Student: The target is [ribosomal protein bS18]-alanine N-acetyltransferase from Eubacteriales: MKWKVRKAALSDLESIVRIDRASHAIPWPQEALGDCITGREAILILVCRQDMPGAPAGFAAGRFLSGEFEILNIAVTPKRRNRGLGHLLMDGLREEAVRRGCHTWILEVREGNLAARHLYESCGFVEVGKRRGYYADTGEAAILMAGRLSGDLEE

The starting minibinder is: MLDVILAFLRRLLSELSNREAKRRLRSIVERMEEAVENNKFDKEEIKKDLKEVEEILKKYGMEGDYEFY

Computed backbone of the complex, before any changes:
Amino acid sequence: MKWKVRKAALSDLESIVRIDRASHAIPWPQEALGDCITGREAILILVCRQDMPGAPAGFAAGRFLSGEFEILNIAVTPKRRNRGLGHLLMDGLREEAVRRGCHTWILEVREGNLAARHLYESCGFVEVGKRRGYYADTGEAAILMAGRLSGDLEE
Amino acid sequence: MLDVILAFLRRLLSELSNREAKRRLRSIVERMEEAVENNKFDKEEIKKDLKEVEEILKKYGMEGDYEFY
Repeated sequence: MKWKVRKAALSDLESIVRIDRASHAIPWPQEALGDCITGREAILILVCRQDMPGAPAGFAAGRFLSGEFEILNIAVTPKRRNRGLGHLLMDGLREEAVRRGCHTWILEVREGNLAARHLYESCGFVEVGKRRGYYADTGEAAILMAGRLSGDLEE
Repeated sequence: MLDVILAFLRRLLSELSNREAKRRLRSIVERMEEAVENNKFDKEEIKKDLKEVEEILKKYGMEGDYEFY
């Protein structure tokens, strides 16, 4: 079974909303997801089976800043988790960020979301700080993570 | 490490609306950029600068209590 990443179009919005609602305790409003599809300084990508391009199993959204790319949302439909789709989405975001000239990428993630934190660490993110008490529903910290988009290493 | 911390600080700089907060944070960011560019890192000065960032964010109303590693 072969999976492909592609940019979302507005025709995908209903599917993206469905994945987001199934994946997150506090999903985004449909309008915010739509803004990531149409915005010039934002991007939303999908992962689909190659033979089913109209049936996404996951998405990722981010925004372009001045040299930094920020990951804003990532979700894989629960049935398809732990099959490498998160990595495909991360690879897709990396490609788009590099194409746009970004050097670093950043995100914030719930302290208790260990699966996501492990994914990000495997992509080269490191923890750089936290925001205590950020998530009102649980009182959890947001873990601040950042990484390099290029393979260049400092000596 | 400092280069990836700087990515977050640059994001914070872009979000601050208070001019004094922006000026103070920009000064710190520029100092850290010079340290990265010159490959010249003083752990105590970096730690002091990061504590100042935390104080700026707390004073000027950024939500949550920031702690940088």

Tutor: All structures and binding effects here are computed predictions, not measurements.

Student: What does A7I do?

Tutor: It is predicted to destabilize the complex. Ala7, in the binder's first helix, rests against target Thr104. Isoleucine also reaches target Ile106, but binder Arg10 loses its salt bridge to target Glu68, and binder Met1 leaves target Val126. The extra bulk may shift the helix.

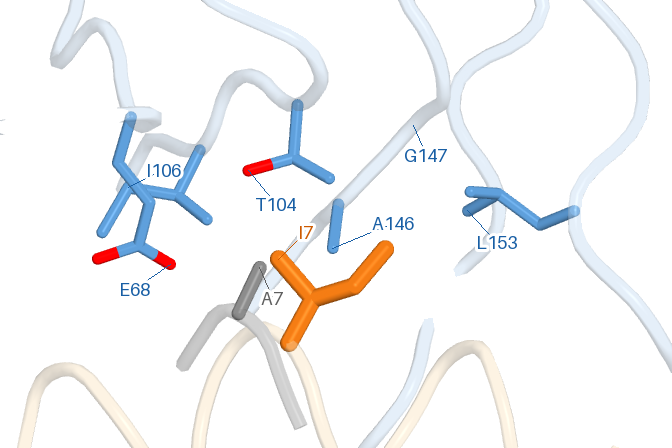
A7I near target Thr104 and Ile106, with the old side chain gray, the new one orange and target residues blue. These views use one predicted model apiece and draw its polar contacts as dashes; some don't hold up in repeat predictions, and the text doesn't count them.

Student: What about A7Y, N39K and Y69T together?

Tutor: Predicted affinity decreases sharply, and the binder cannot be placed reliably. Its Tyr69 originally lies along target Glu127 to Lys130, while Asn39 has no stable contact. Losing that ring or crowding position 7 could be responsible.

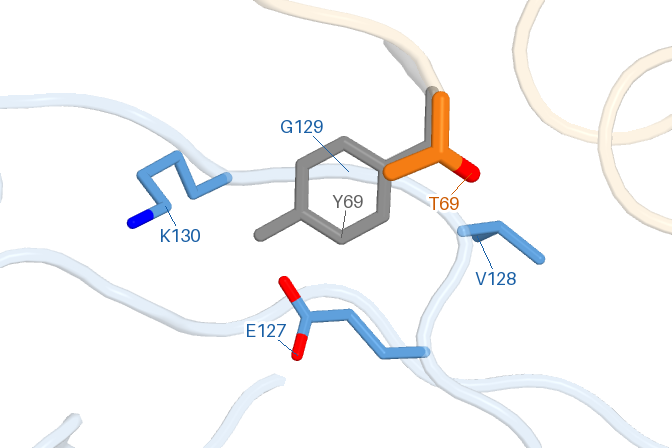
Y69T beside target Glu127, Val128, Gly129 and Lys130.

Student: And F8M?

Tutor: The modelled interaction gets stronger, making this the current lead. Binder Phe8 presses into target strands around Ile106, Val128 and Leu144. Methionine keeps those hydrophobic partners but gives up Leu107, Glu108, Met145 and Ala146, while binder Arg11 settles against target Glu70. A flexible chain may fit more comfortably than a rigid ring, even while touching less.

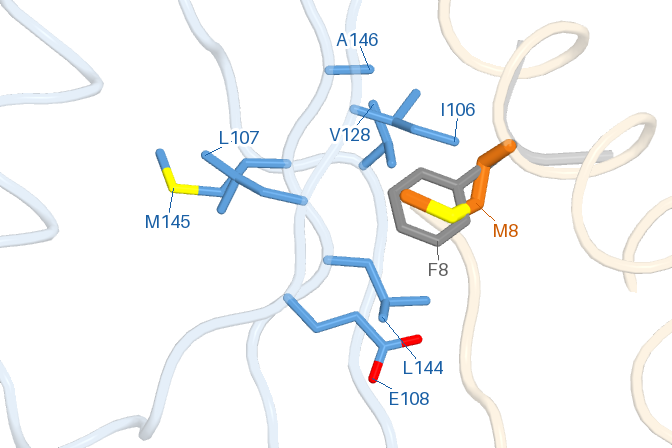
F8M among target Ile106, Val128 and Leu144.

Student: How do M8Y, R11Q and Y69M fare on that lead?

Tutor: The variant is a much poorer predicted binder. Binder Tyr8 gains a hydrogen bond to target Glu108 but loses Val128. Binder Gln11 lacks arginine's salt bridges to target Glu70 and Glu108, and binder Met69 no longer covers target Gly129. The missing charge is a plausible cause, though the edits are not separated.

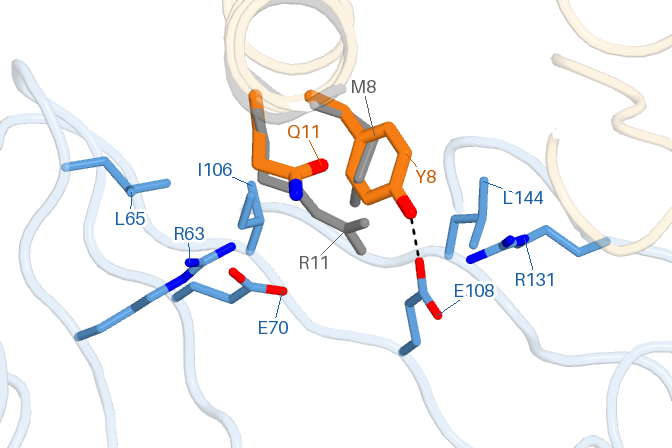
R11Q and M8Y near target Glu70, Ile106, Glu108 and Leu144.

Student: What happens with I5W?

Tutor: Predicted affinity decreases. Isoleucine and tryptophan at this binder helix position both touch target Val128, so the contacts do not explain the loss. The large ring finds no new partner.

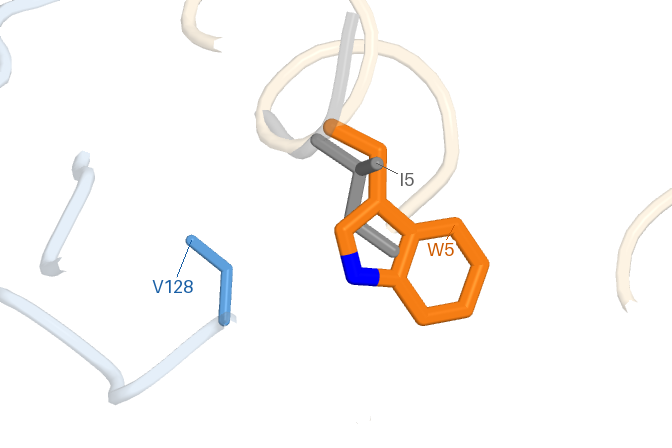
I5W beside target Val128.

Student: And R10K?

Tutor: The modelled interaction gets weaker. Like arginine, binder Lys10 forms a salt bridge with target Glu68. Arginine's broader charged group may hold the carboxylate better, but the contacts show no difference.

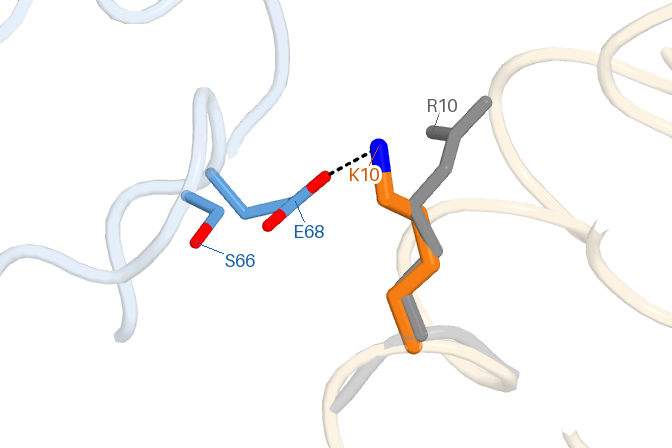
R10K near target Ser66 and Glu68.

Student: What does Y66F change?

Tutor: Predicted affinity stays about level, so the lead stands. In the binder's strand, Phe66 loses tyrosine's hydrogen bond to target Arg131 but still lies against Arg131 and Leu144. The hydroxyl appears dispensable.

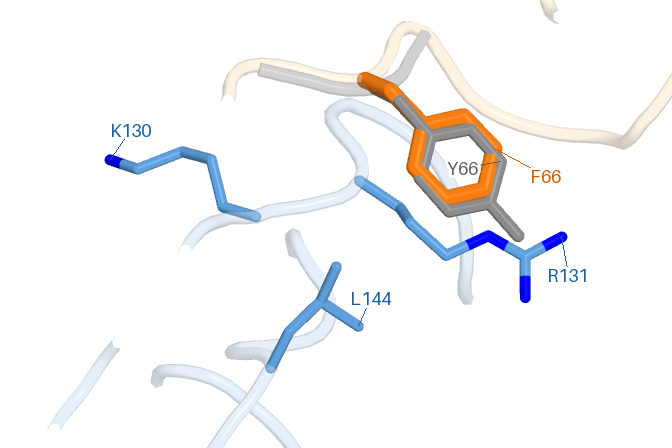
Y66F beside target Lys130, Arg131 and Leu144.

Student: How about V4L, I5V and E63K?

Tutor: Together they are predicted to stabilize the complex, and all are carried forward. Binder Leu4 keeps valine's contacts with target Ala146 and Gly147 and extends to Arg148. Binder Val5 still meets target Val128. Binder loop residue 63 still touches target Tyr134 and bonds through its backbone to Arg131. Leucine's reach may help, but no edit can take sole credit.

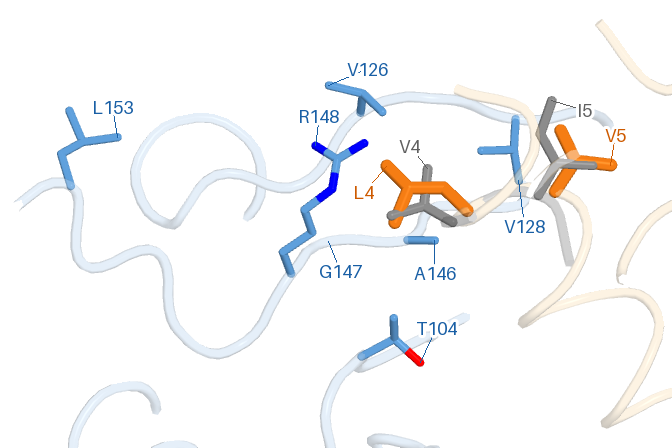
V4L and I5V near target Val128, Ala146, Gly147 and Arg148.

Student: What about M1D?

Tutor: The modelled interaction hardly changes, and the edit is not kept. The binder's first residue trades a nonpolar contact with target Val126 for a salt bridge to Arg148, apparently an even exchange.

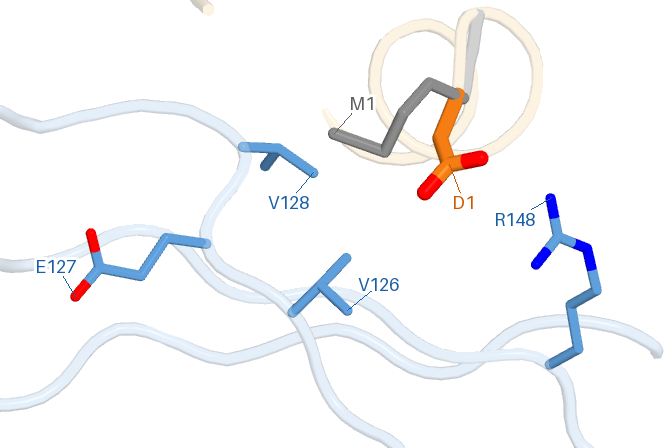
M1D near target Val126 and Arg148.

Student: And L4V, M62L and D65S?

Tutor: These are predicted to destabilize the complex greatly. Binder Val4 falls short of target Arg148, and binder Leu62 loses methionine's faint contact with target Arg131. Binder Ser65 keeps the backbone bond to target Arg132 but removes a negative charge near it. Each could contribute, though the contact changes look small for such a drop.

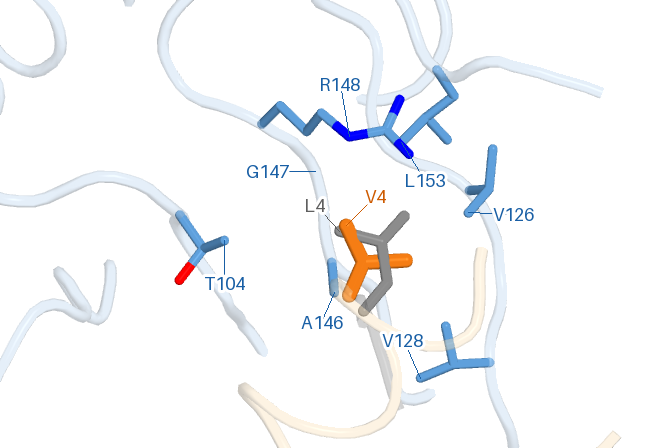
L4V near target Ala146, Gly147 and Arg148.

Student: What if M1D and Y66F come with V29I?

Tutor: The variant is a comparable predicted binder, leaving the lead in place. Binder Asp1 again pairs with target Arg148, and binder Phe66 keeps its ring contacts without the hydrogen bond. Position 29, in the binder's second helix, has no lasting target contact with either side chain.

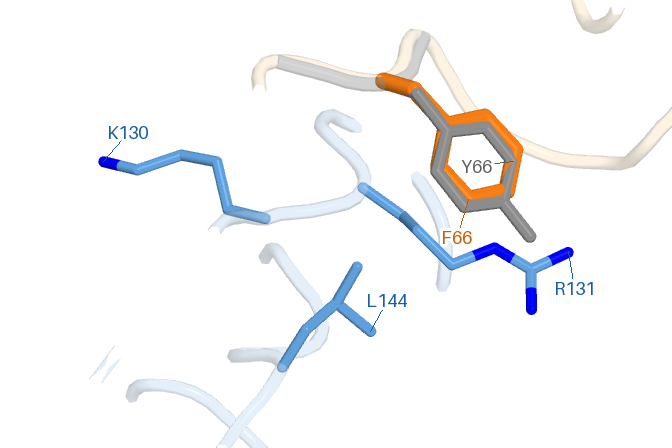
Y66F near target Arg131 and Leu144.

Student: What follows from L4Q, Y66E and E67R?

Tutor: Predicted affinity decreases steeply, with no trustworthy binding arrangement. The edits make the binder's Leu4 site polar, remove its ring from target Leu144, and reverse the charge of its Glu67, which pairs with target Arg132 in the lead. Any of these might disrupt docking.

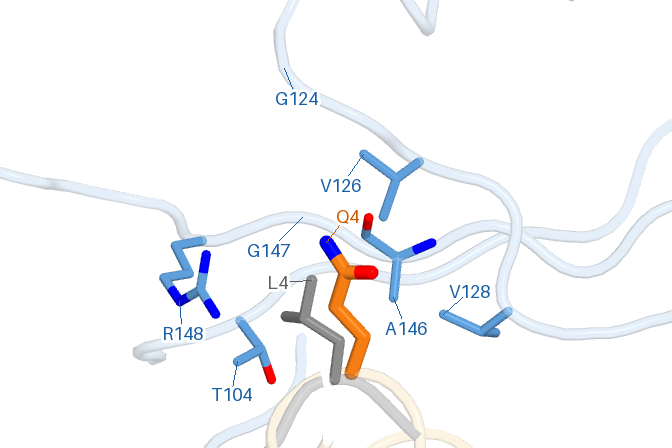
L4Q laid onto the earlier design's pose, near target Ala146, Gly147 and Arg148.

Student: And A7E, G64A and E67D?

Tutor: The modelled interaction gets far weaker, and the binder's placement is again uncertain. Binder Glu7 brings bulk and charge where alanine meets target Thr104. Binder Ala64 may stiffen a loop that grazes target Arg132, and the shorter Asp67 may reach that arginine less well. The cause remains unresolved.

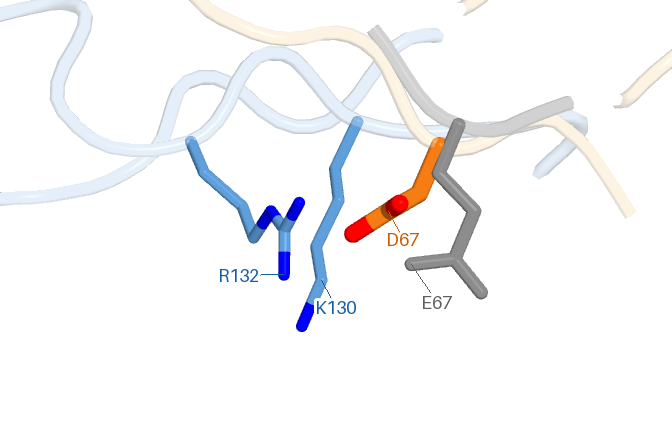
E67D beside target Lys130 and Arg132.

Student: How does Y66F alone do on the current lead?

Tutor: It is again predicted to leave stability essentially unchanged and is not adopted. The binder's ring stays against target Arg131 and Leu144 without the hydrogen bond.

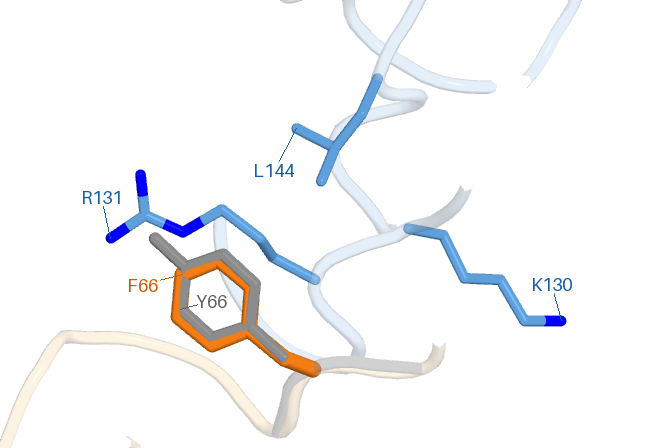
Y66F with target Lys130, Arg131 and Leu144.

Student: What about F41Y?

Tutor: Predicted affinity holds steady, as does the lead. Neither ring in this binder loop makes a persistent target contact, so the hydroxyl gains no partner there.

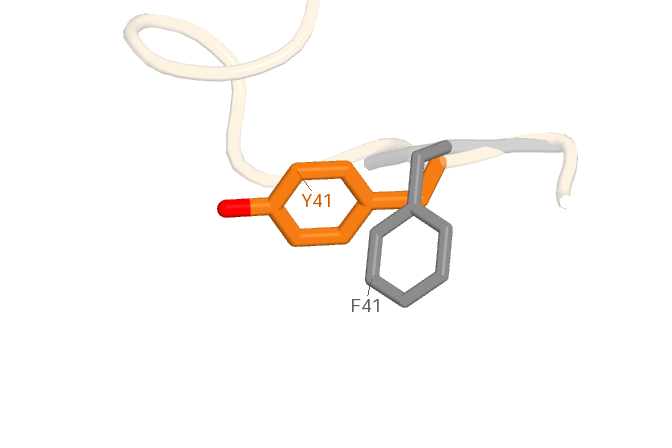
F41Y, with no target residue close enough to draw.

Student: And R11K, Y66A and Y69W?

Tutor: That makes a poorer predicted binder. Binder Lys11 retains the salt bridges to target Glu70 and Glu108. Binder Trp69 keeps its backbone bond to target Val128 but loses Glu127. Binder Ala66 leaves target Leu144 and only brushes Lys130 and Arg131. Since phenylalanine is tolerated there, losing the ring is a reasonable but unproven explanation.

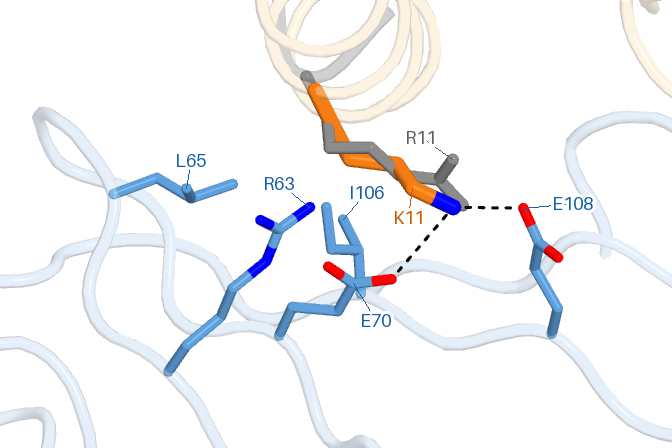
R11K near target Arg63, Glu70 and Glu108.

Student: What does K48R do?

Tutor: The modelled interaction stays much the same, and the edit is dropped. Neither side chain in the binder's third helix consistently reaches the target. Binder Glu67 gains a contact with target Lys130, without evident benefit.

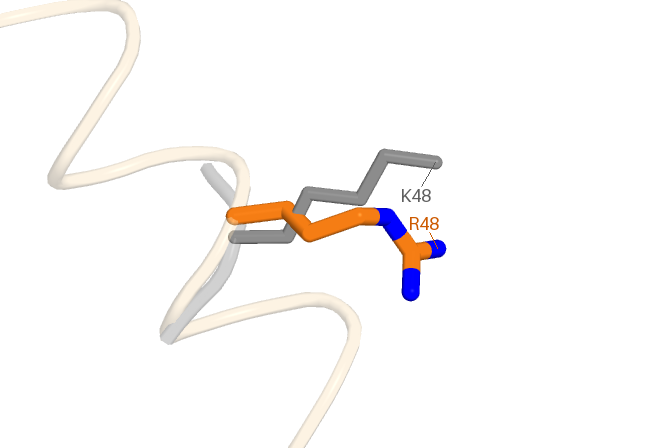
K48R, with no target residue near enough to show.

Student: Which design is best overall?

Tutor: The one carrying F8M, V4L, I5V and E63K, a far better predicted binder than the start, with a confidently modelled interface: MLDLVLAMLRRLLSELSNREAKRRLRSIVERMEEAVENNKFDKEEIKKDLKEVEEILKKYGMKGDYEFY

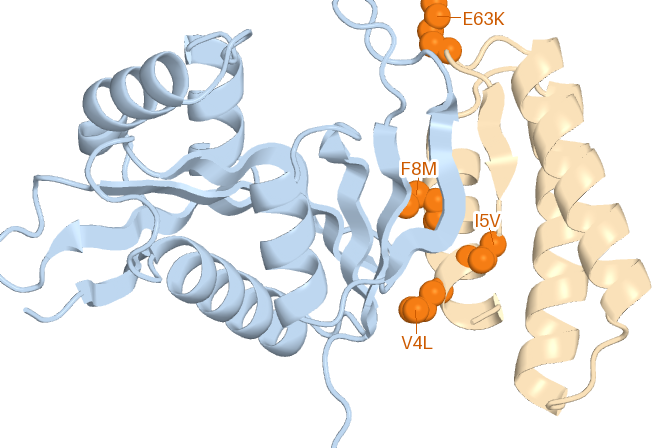
The final complex, with the target pale blue, the binder pale orange and side chains that differ from the start as orange spheres.

Student: So what does this target want from a binder?

Tutor: The predictions favor a helix with moderately sized hydrophobic side chains against the target's strands. Binder Met8 suits target Ile106, Val128 and Leu144 and is the only edit shown to help by itself. Binder Leu4 and Val5 belong to the best combination, and position 7 does best as a small alanine. Positive charges should face the target's acids: arginine at binder position 10 for Glu68, and probably a basic residue at 11 for Glu70 and Glu108.

They also favor keeping the backbone hydrogen bonds from binder positions 65, 67 and 69 to target Arg132, Lys130 and Val128. The best design supports these with binder Glu67, Tyr69 and a ring at 66, where tyrosine or phenylalanine serves.

The predictions argue against isoleucine at binder position 7, tryptophan at 5 and lysine at 10. Neutralizing position 11, removing the ring at 66 or altering 67 or 69 also looks risky, though those edits appear only in combinations. Conservative swaps away from the interface bring no predicted gain.